Q: The target is an Xcc1710-like domain-containing protein from Betaproteobacteria: MKIASQDNPDILKISRVTSICVDVGEAQITQPFFLGVNHPVNSWIAAMEKITVDAIEQLPLEQYELLLLGTGSKYTVLENDCMGFLSNAIPFEVMTTVSACRTFNIVAGEGRKVLLAALIGSENKTQE

The starting nanobody, numbered sequentially along the chain, is: QVQLQESGGGLVQAGGSLRLSCAASGTIFSTNSVGWYRQAPGKERELVAGINQDGLTNYADSVKGRFTISRDNAKNTVYLQMNSLKPEDTAVYYCAVHRRRGRGGRGWETYWGQGTQVTVSS

In silico complex, binder last:
Amino acid sequence: MKIASQDNPDILKISRVTSICVDVGEAQITQPFFLGVNHPVNSWIAAMEKITVDAIEQLPLEQYELLLLGTGSKYTVLENDCMGFLSNAIPFEVMTTVSACRTFNIVAGEGRKVLLAALIGSENKTQE
Amino acid sequence: QVQLQESGGGLVQAGGSLRLSCAASGTIFSTNSVGWYRQAPGKERELVAGINQDGLTNYADSVKGRFTISRDNAKNTVYLQMNSLKPEDTAVYYCAVHRRRGRGGRGWETYWGQGTQVTVSS
Repeated sequence: MKIASQDNPDILKISRVTSICVDVGEAQITQPFFLGVNHPVNSWIAAMEKITVDAIEQLPLEQYELLLLGTGSKYTVLENDCMGFLSNAIPFEVMTTVSACRTFNIVAGEGRKVLLAALIGSENKTQE
Repeated sequence: QVQLQESGGGLVQAGGSLRLSCAASGTIFSTNSVGWYRQAPGKERELVAGINQDGLTNYADSVKGRFTISRDNAKNTVYLQMNSLKPEDTAVYYCAVHRRRGRGGRGWETYWGQGTQVTVSS
């Protein structure tokens, strides 16, 4: 999927999303990652099963106004401790990784300080 | 104490090349995310190129194919090779290191260099 930004053409953005990878520009990413506006893409966590409080604590939350969490190819509800932690730290939304990537490009293109953190589903790969 | 020092800027004619360097003390580039940024007059500072701790590189669309970020771990130095320079590349270029906070902290901190001027004429 290609997503266009109309107001900030040089913002590093998601150029393609599939069930097994996410492309940030020409870089292909197959492991959980985070991407904030004006931040290089970075590895996030090694485990792909679920998002934990420890994983959230590894994110540069204080630099951003909004967190978009991608749970992989299927939507997964966050554990209660994660919900509690995030509710006190930053406005956030939880969705599939495809939806989170689309939302990131739109919100970042509007000039908002948004952080994307996403799982890339190896579970989805093995199911399909 | 983290300190970053950029060098290699200057005046160059369109079509020319420059190589920027960023040397670090008080931190190690190989275990952190590093970015080259630029800021033209009246504009916000923007990421031009990045290299993360895994060696993955990212480039802004406006510089793709012309600029190359690289890292020399032995010298604790990050470079930006800028080829086919255009007048619109004129800006102050900054390097930045993004590192995870250590003891007792969550999240990340960013340290900036002083900047180096790149001017591309006609």

A: Every structure and change in binding here is a computed prediction, unconfirmed by measurement.

Q: Does N58->R push the binder's predicted affinity up or down?

A: Down, sharply. In CDR2, N58 rests against the target's L12 and V41 and hydrogen-bonds to the V41 backbone. With arginine, no reliable complex emerges, perhaps because the long, charged side chain cannot fit beside these hydrophobic residues.

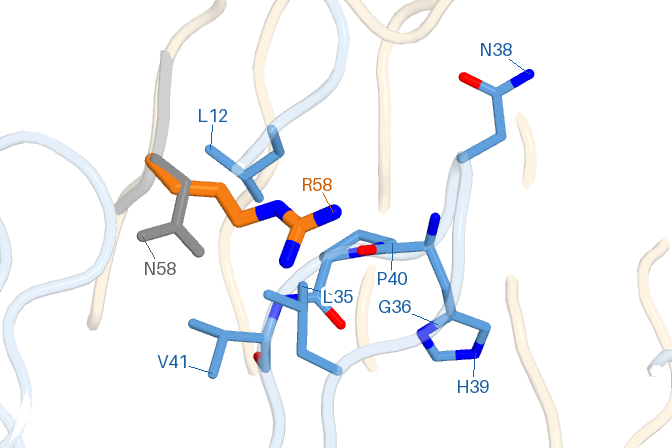
N58->R overlaid on the earlier pose near target L12 and V41, with the old side chain gray, the new one orange and target residues blue. Dashes in these pictures mark polar contacts in a single prediction; the description keeps to bonds found in a majority of the models.

Q: Briefly: N52->W + Y59->V + R100->T and predicted binding?

A: Greatly impairs it, leaving the pose uncertain. The binder's N52 hydrogen-bonds to the target's V41 backbone, while its Y59 and R100 only graze the target. Bulky tryptophan is a plausible culprit, but the swaps are not separated.

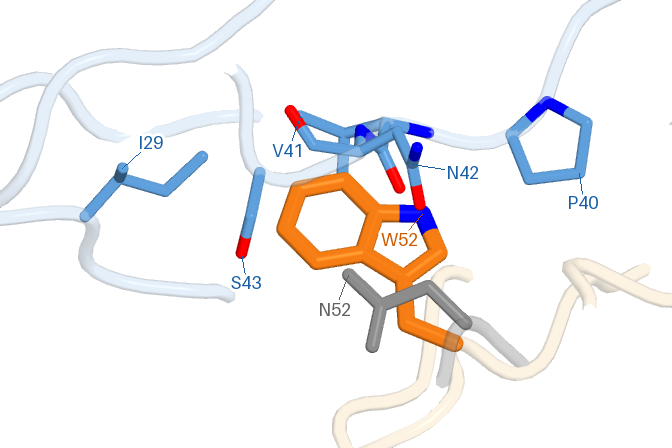
N52->W overlaid on the earlier pose beside target V41, N42 and S43.

Q: Is S33->N harmful or helpful to the modelled complex?

A: Very harmful. S33, in CDR1, lightly brushes the target's P40, V41 and N42. Asparagine gives no dependable pose, hinting at little spare room.

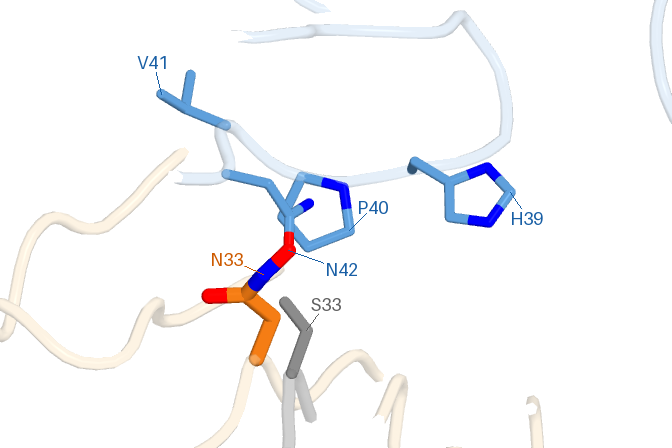
S33->N beside target H39, P40, V41 and N42.

Q: Which way does N52->D + N58->S + R100->P move predicted affinity?

A: Up, and this becomes the working design. D52 trades the bond to the target's V41 for contact with N42 and hydrogen bonds to the backbone and side chain of S43, good partners for a carboxylate. S58 keeps asparagine's contacts, and P100 makes no lasting ones.

Elsewhere, the binder's Q53 gains a hydrogen bond to the target's N42, and its E46 meets D10. Its L56 leaves A27, and its R106 leaves E57 and F85. No single swap can take the credit.

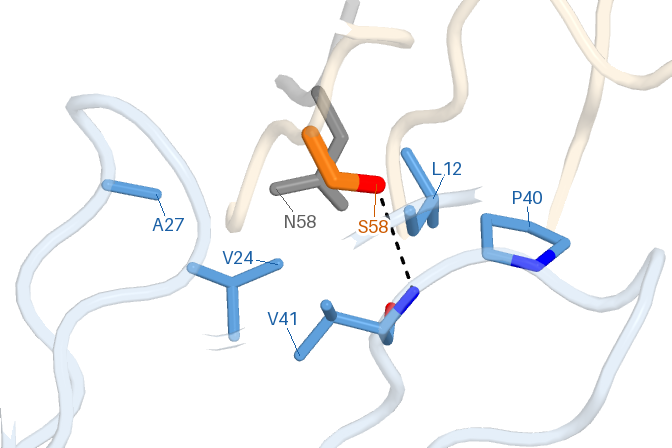
N58->S near target L12, P40 and V41.

Q: What does D54->Q do to predicted binding?

A: Improves it, so Q54 is carried forward. This CDR2 residue goes from hydrogen-bonding with the target's S43 to resting against it, and the binder's E46 loses its packing on the target's D10. The contacts don't explain the gain, though removing a negative charge near the binder's D52 may help.

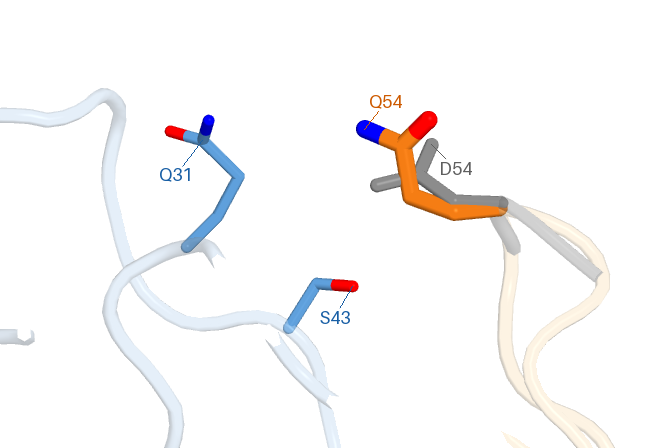
D54->Q near target Q31 and S43.

Q: Does L56->E harm or help the modelled complex?

A: It harms it severely. L56, in CDR2, lies against the target's I29 and V41, and glutamate yields no trustworthy pose. A charge probably suits that hydrophobic patch poorly.

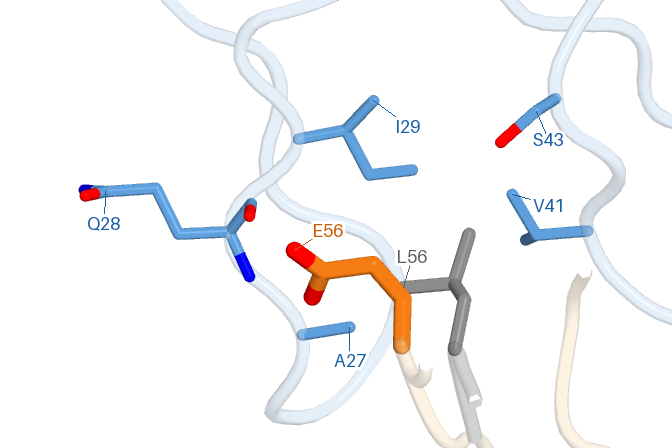
L56->E near target A27, I29 and V41.

Q: I'd welcome your opinion on whether S33->Y + L56->H + S58->H raises or lowers predicted affinity.

A: It lowers it steeply, with no convincing pose. The original residues hydrogen-bond to the target's N42, cover I29 and V41, and touch L12 and V41, respectively. Three rings may crowd this surface, but their effects cannot be told apart.

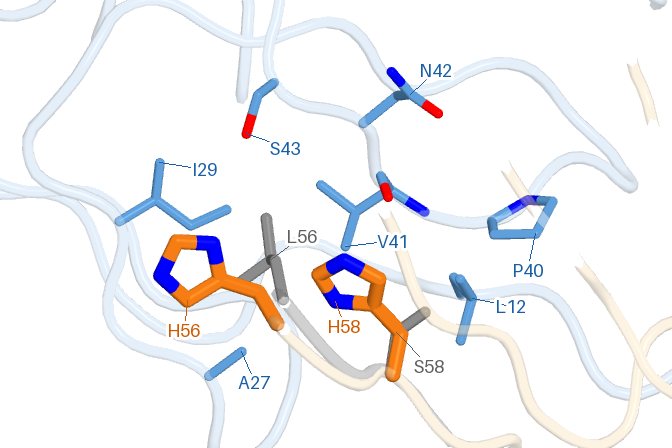
L56->H + S58->H overlaid on the earlier pose near target L12, I29 and V41.

Q: Briefly: G50->T and predicted binding?

A: Impairs it greatly. G50, in CDR2, just reaches the target's P40, and with threonine the pose becomes unreliable. Having no side chain may be what lets that target loop come close.

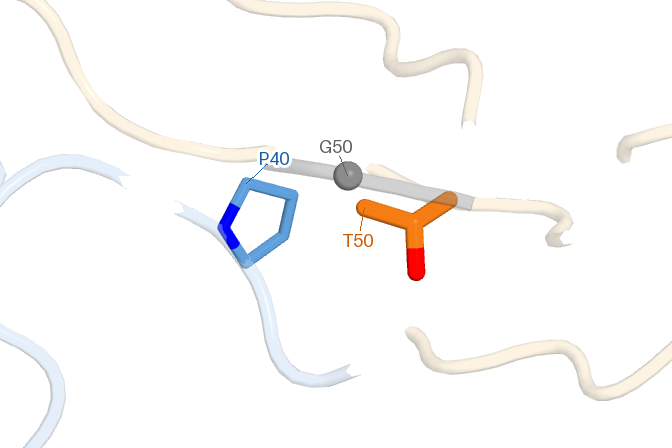
G50->T beside target P40.

Q: Is D52->F + L56->V + T110->I harmful or helpful in this round's prediction?

A: Very harmful, and no clear pose forms. Phenylalanine cannot make D52's side-chain hydrogen bonds to the target's S43, and valine has less reach than leucine toward its I29 and V41. T110, in CDR3, only skims the target's Q63. The blame may be shared.

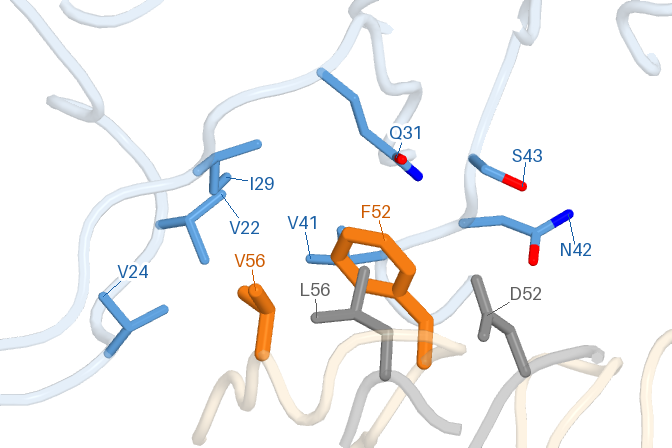
D52->F + L56->V near target I29, V41, N42 and S43.

Q: Does R101->P push predicted affinity up or down?

A: Up, and P101 joins the working design. Arginine at this CDR3 position only grazes the target's E62 by now, and proline only grazes its E57. Contacts offer no explanation, but proline might stiffen the loop in a useful shape.

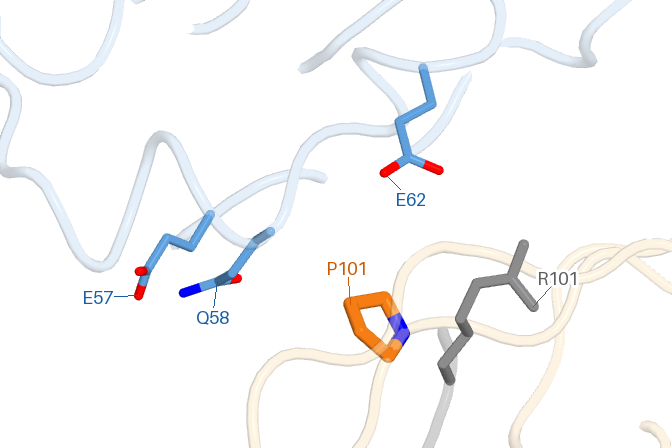
R101->P near target E57, Q58 and E62.

Q: How does G35->I affect predicted binding?

A: It impairs it heavily. Glycine at this CDR1 position scarcely meets the target's P40, whereas isoleucine presses on H39 and P40. The binder's W108 also gains contact with the target's L59. However, its S58 lets go of V41, and its E46 loses a hydrogen bond to the D10 backbone. The added bulk seems to shift the binder away from other contacts.

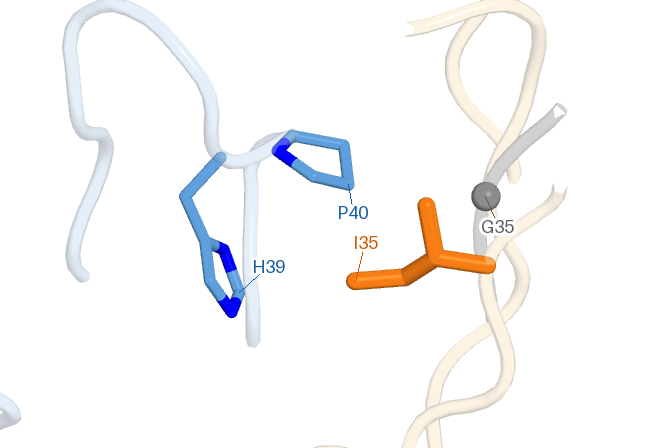
G35->I beside target H39 and P40.

Q: Is S33->M harmful or helpful to the modelled complex?

A: Very harmful. Methionine lies against the target's H39, P40 and N42 but gives up serine's hydrogen bond to N42. The binder's H98 loses the target's P40, and its E46 loses the bond to D10. The new packing apparently cannot make up for these losses.

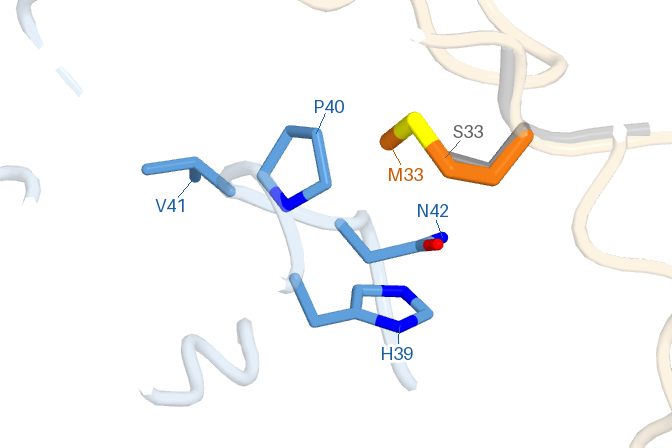
S33->M beside target H39, P40 and N42.

Q: Where does S33->H send predicted affinity?

A: Far down, with no credible pose to replace the one where serine bonds to the target's N42. Histidine and asparagine can both hydrogen-bond, yet both fare poorly here, so small size probably matters.

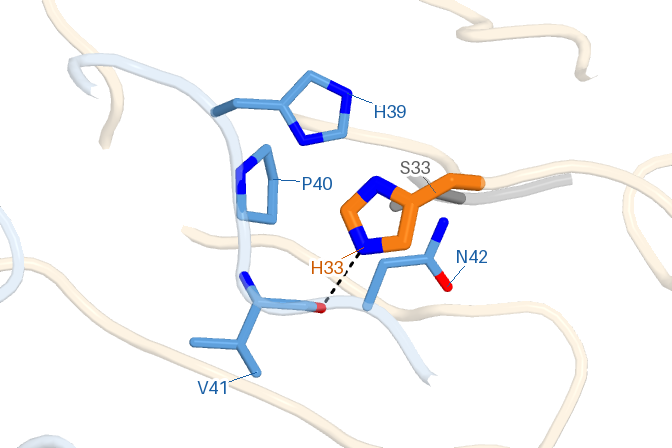
S33->H beside target H39, P40, V41 and N42.

Q: Briefly: T110->I and predicted binding?

A: Impairs it. Both residues merely brush the target's Q63, so local contacts don't explain the drop. Farther away, the binder's E46 trades its hydrogen bond to the target's D10 for simple packing, and its S62 loses a backbone bond to D10.

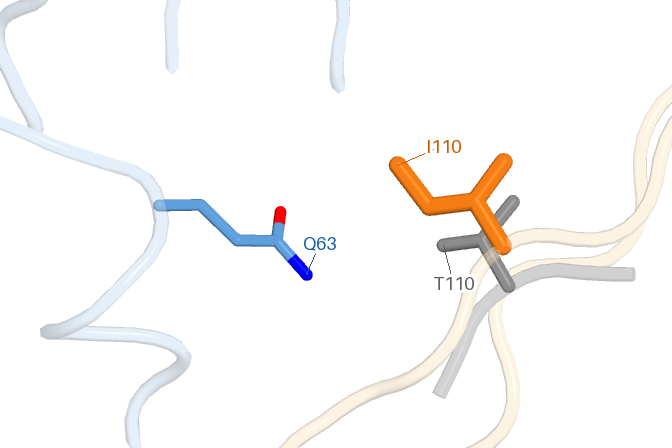
T110->I near target Q63.

Q: Is Q54->F harmful or helpful to the modelled complex?

A: Harmful. Phenylalanine rests on the target's S43 as glutamine does, but the binder's E46 and S62 each lose a hydrogen bond to the target's D10, and its A60 loses contact there. The ring may nudge the whole binder.

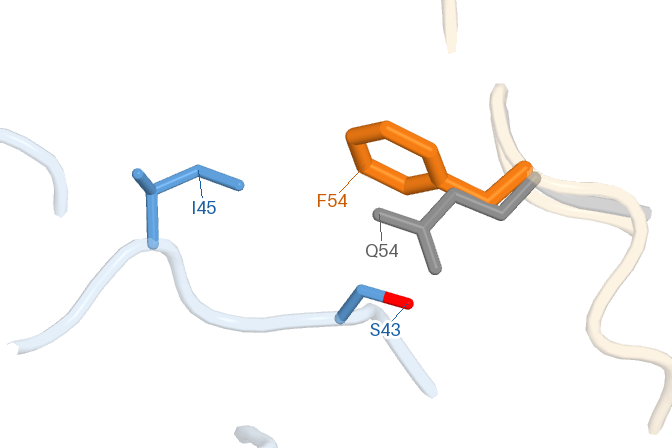
Q54->F near target S43 and I45.

Q: Which design comes out best overall?

A: The one carrying N52->D + D54->Q + N58->S + R100->P + R101->P. It is predicted to bind far better than the start, with a confidently modelled interface. Its sequence is: QVQLQESGGGLVQAGGSLRLSCAASGTIFSTNSVGWYRQAPGKERELVAGIDQQGLTSYADSVKGRFTISRDNAKNTVYLQMNSLKPEDTAVYYCAVHRPPGRGGRGWETYWGQGTQVTVSS

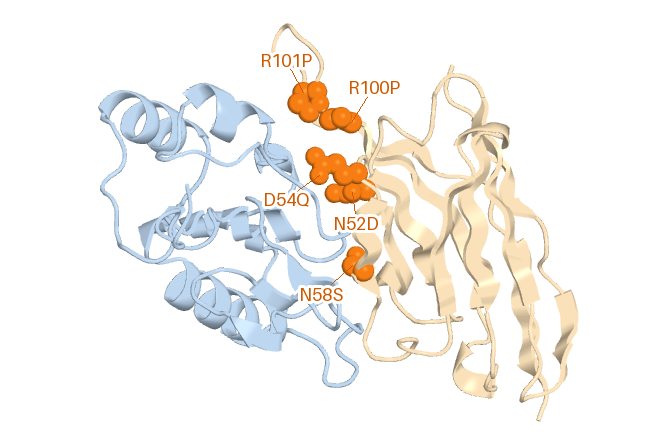
The final complex, with the target pale blue, the binder pale orange and side chains that differ from the start as orange spheres.

Q: What does this target want from a binder?

A: The predictions favor a close fit along the target's loop from N38 to S43. On the binder, that means glycine at 35 and 50, serine at 33 to bond with N42, and a compact polar residue at 58 to bond with the V41 backbone. D52 and Q53 add hydrogen bonds to S43 and N42, while L56 covers the hydrophobic I29 and V41. Glutamine is preferred at 54, proline at 101 and threonine at 110.

Several unswapped binder positions also carry the modelled interface. Y37, L47 and H98 meet the target's N38 to P40, E46 and A60 to S62 hold its D10, and W108 lies against its F34 and P60.

The predictions argue against extra bulk at binder positions 33, 35 and 50, arginine at 58, a negative charge at 56 and phenylalanine at 54. Added packing is a poor trade here when it costs existing hydrogen bonds.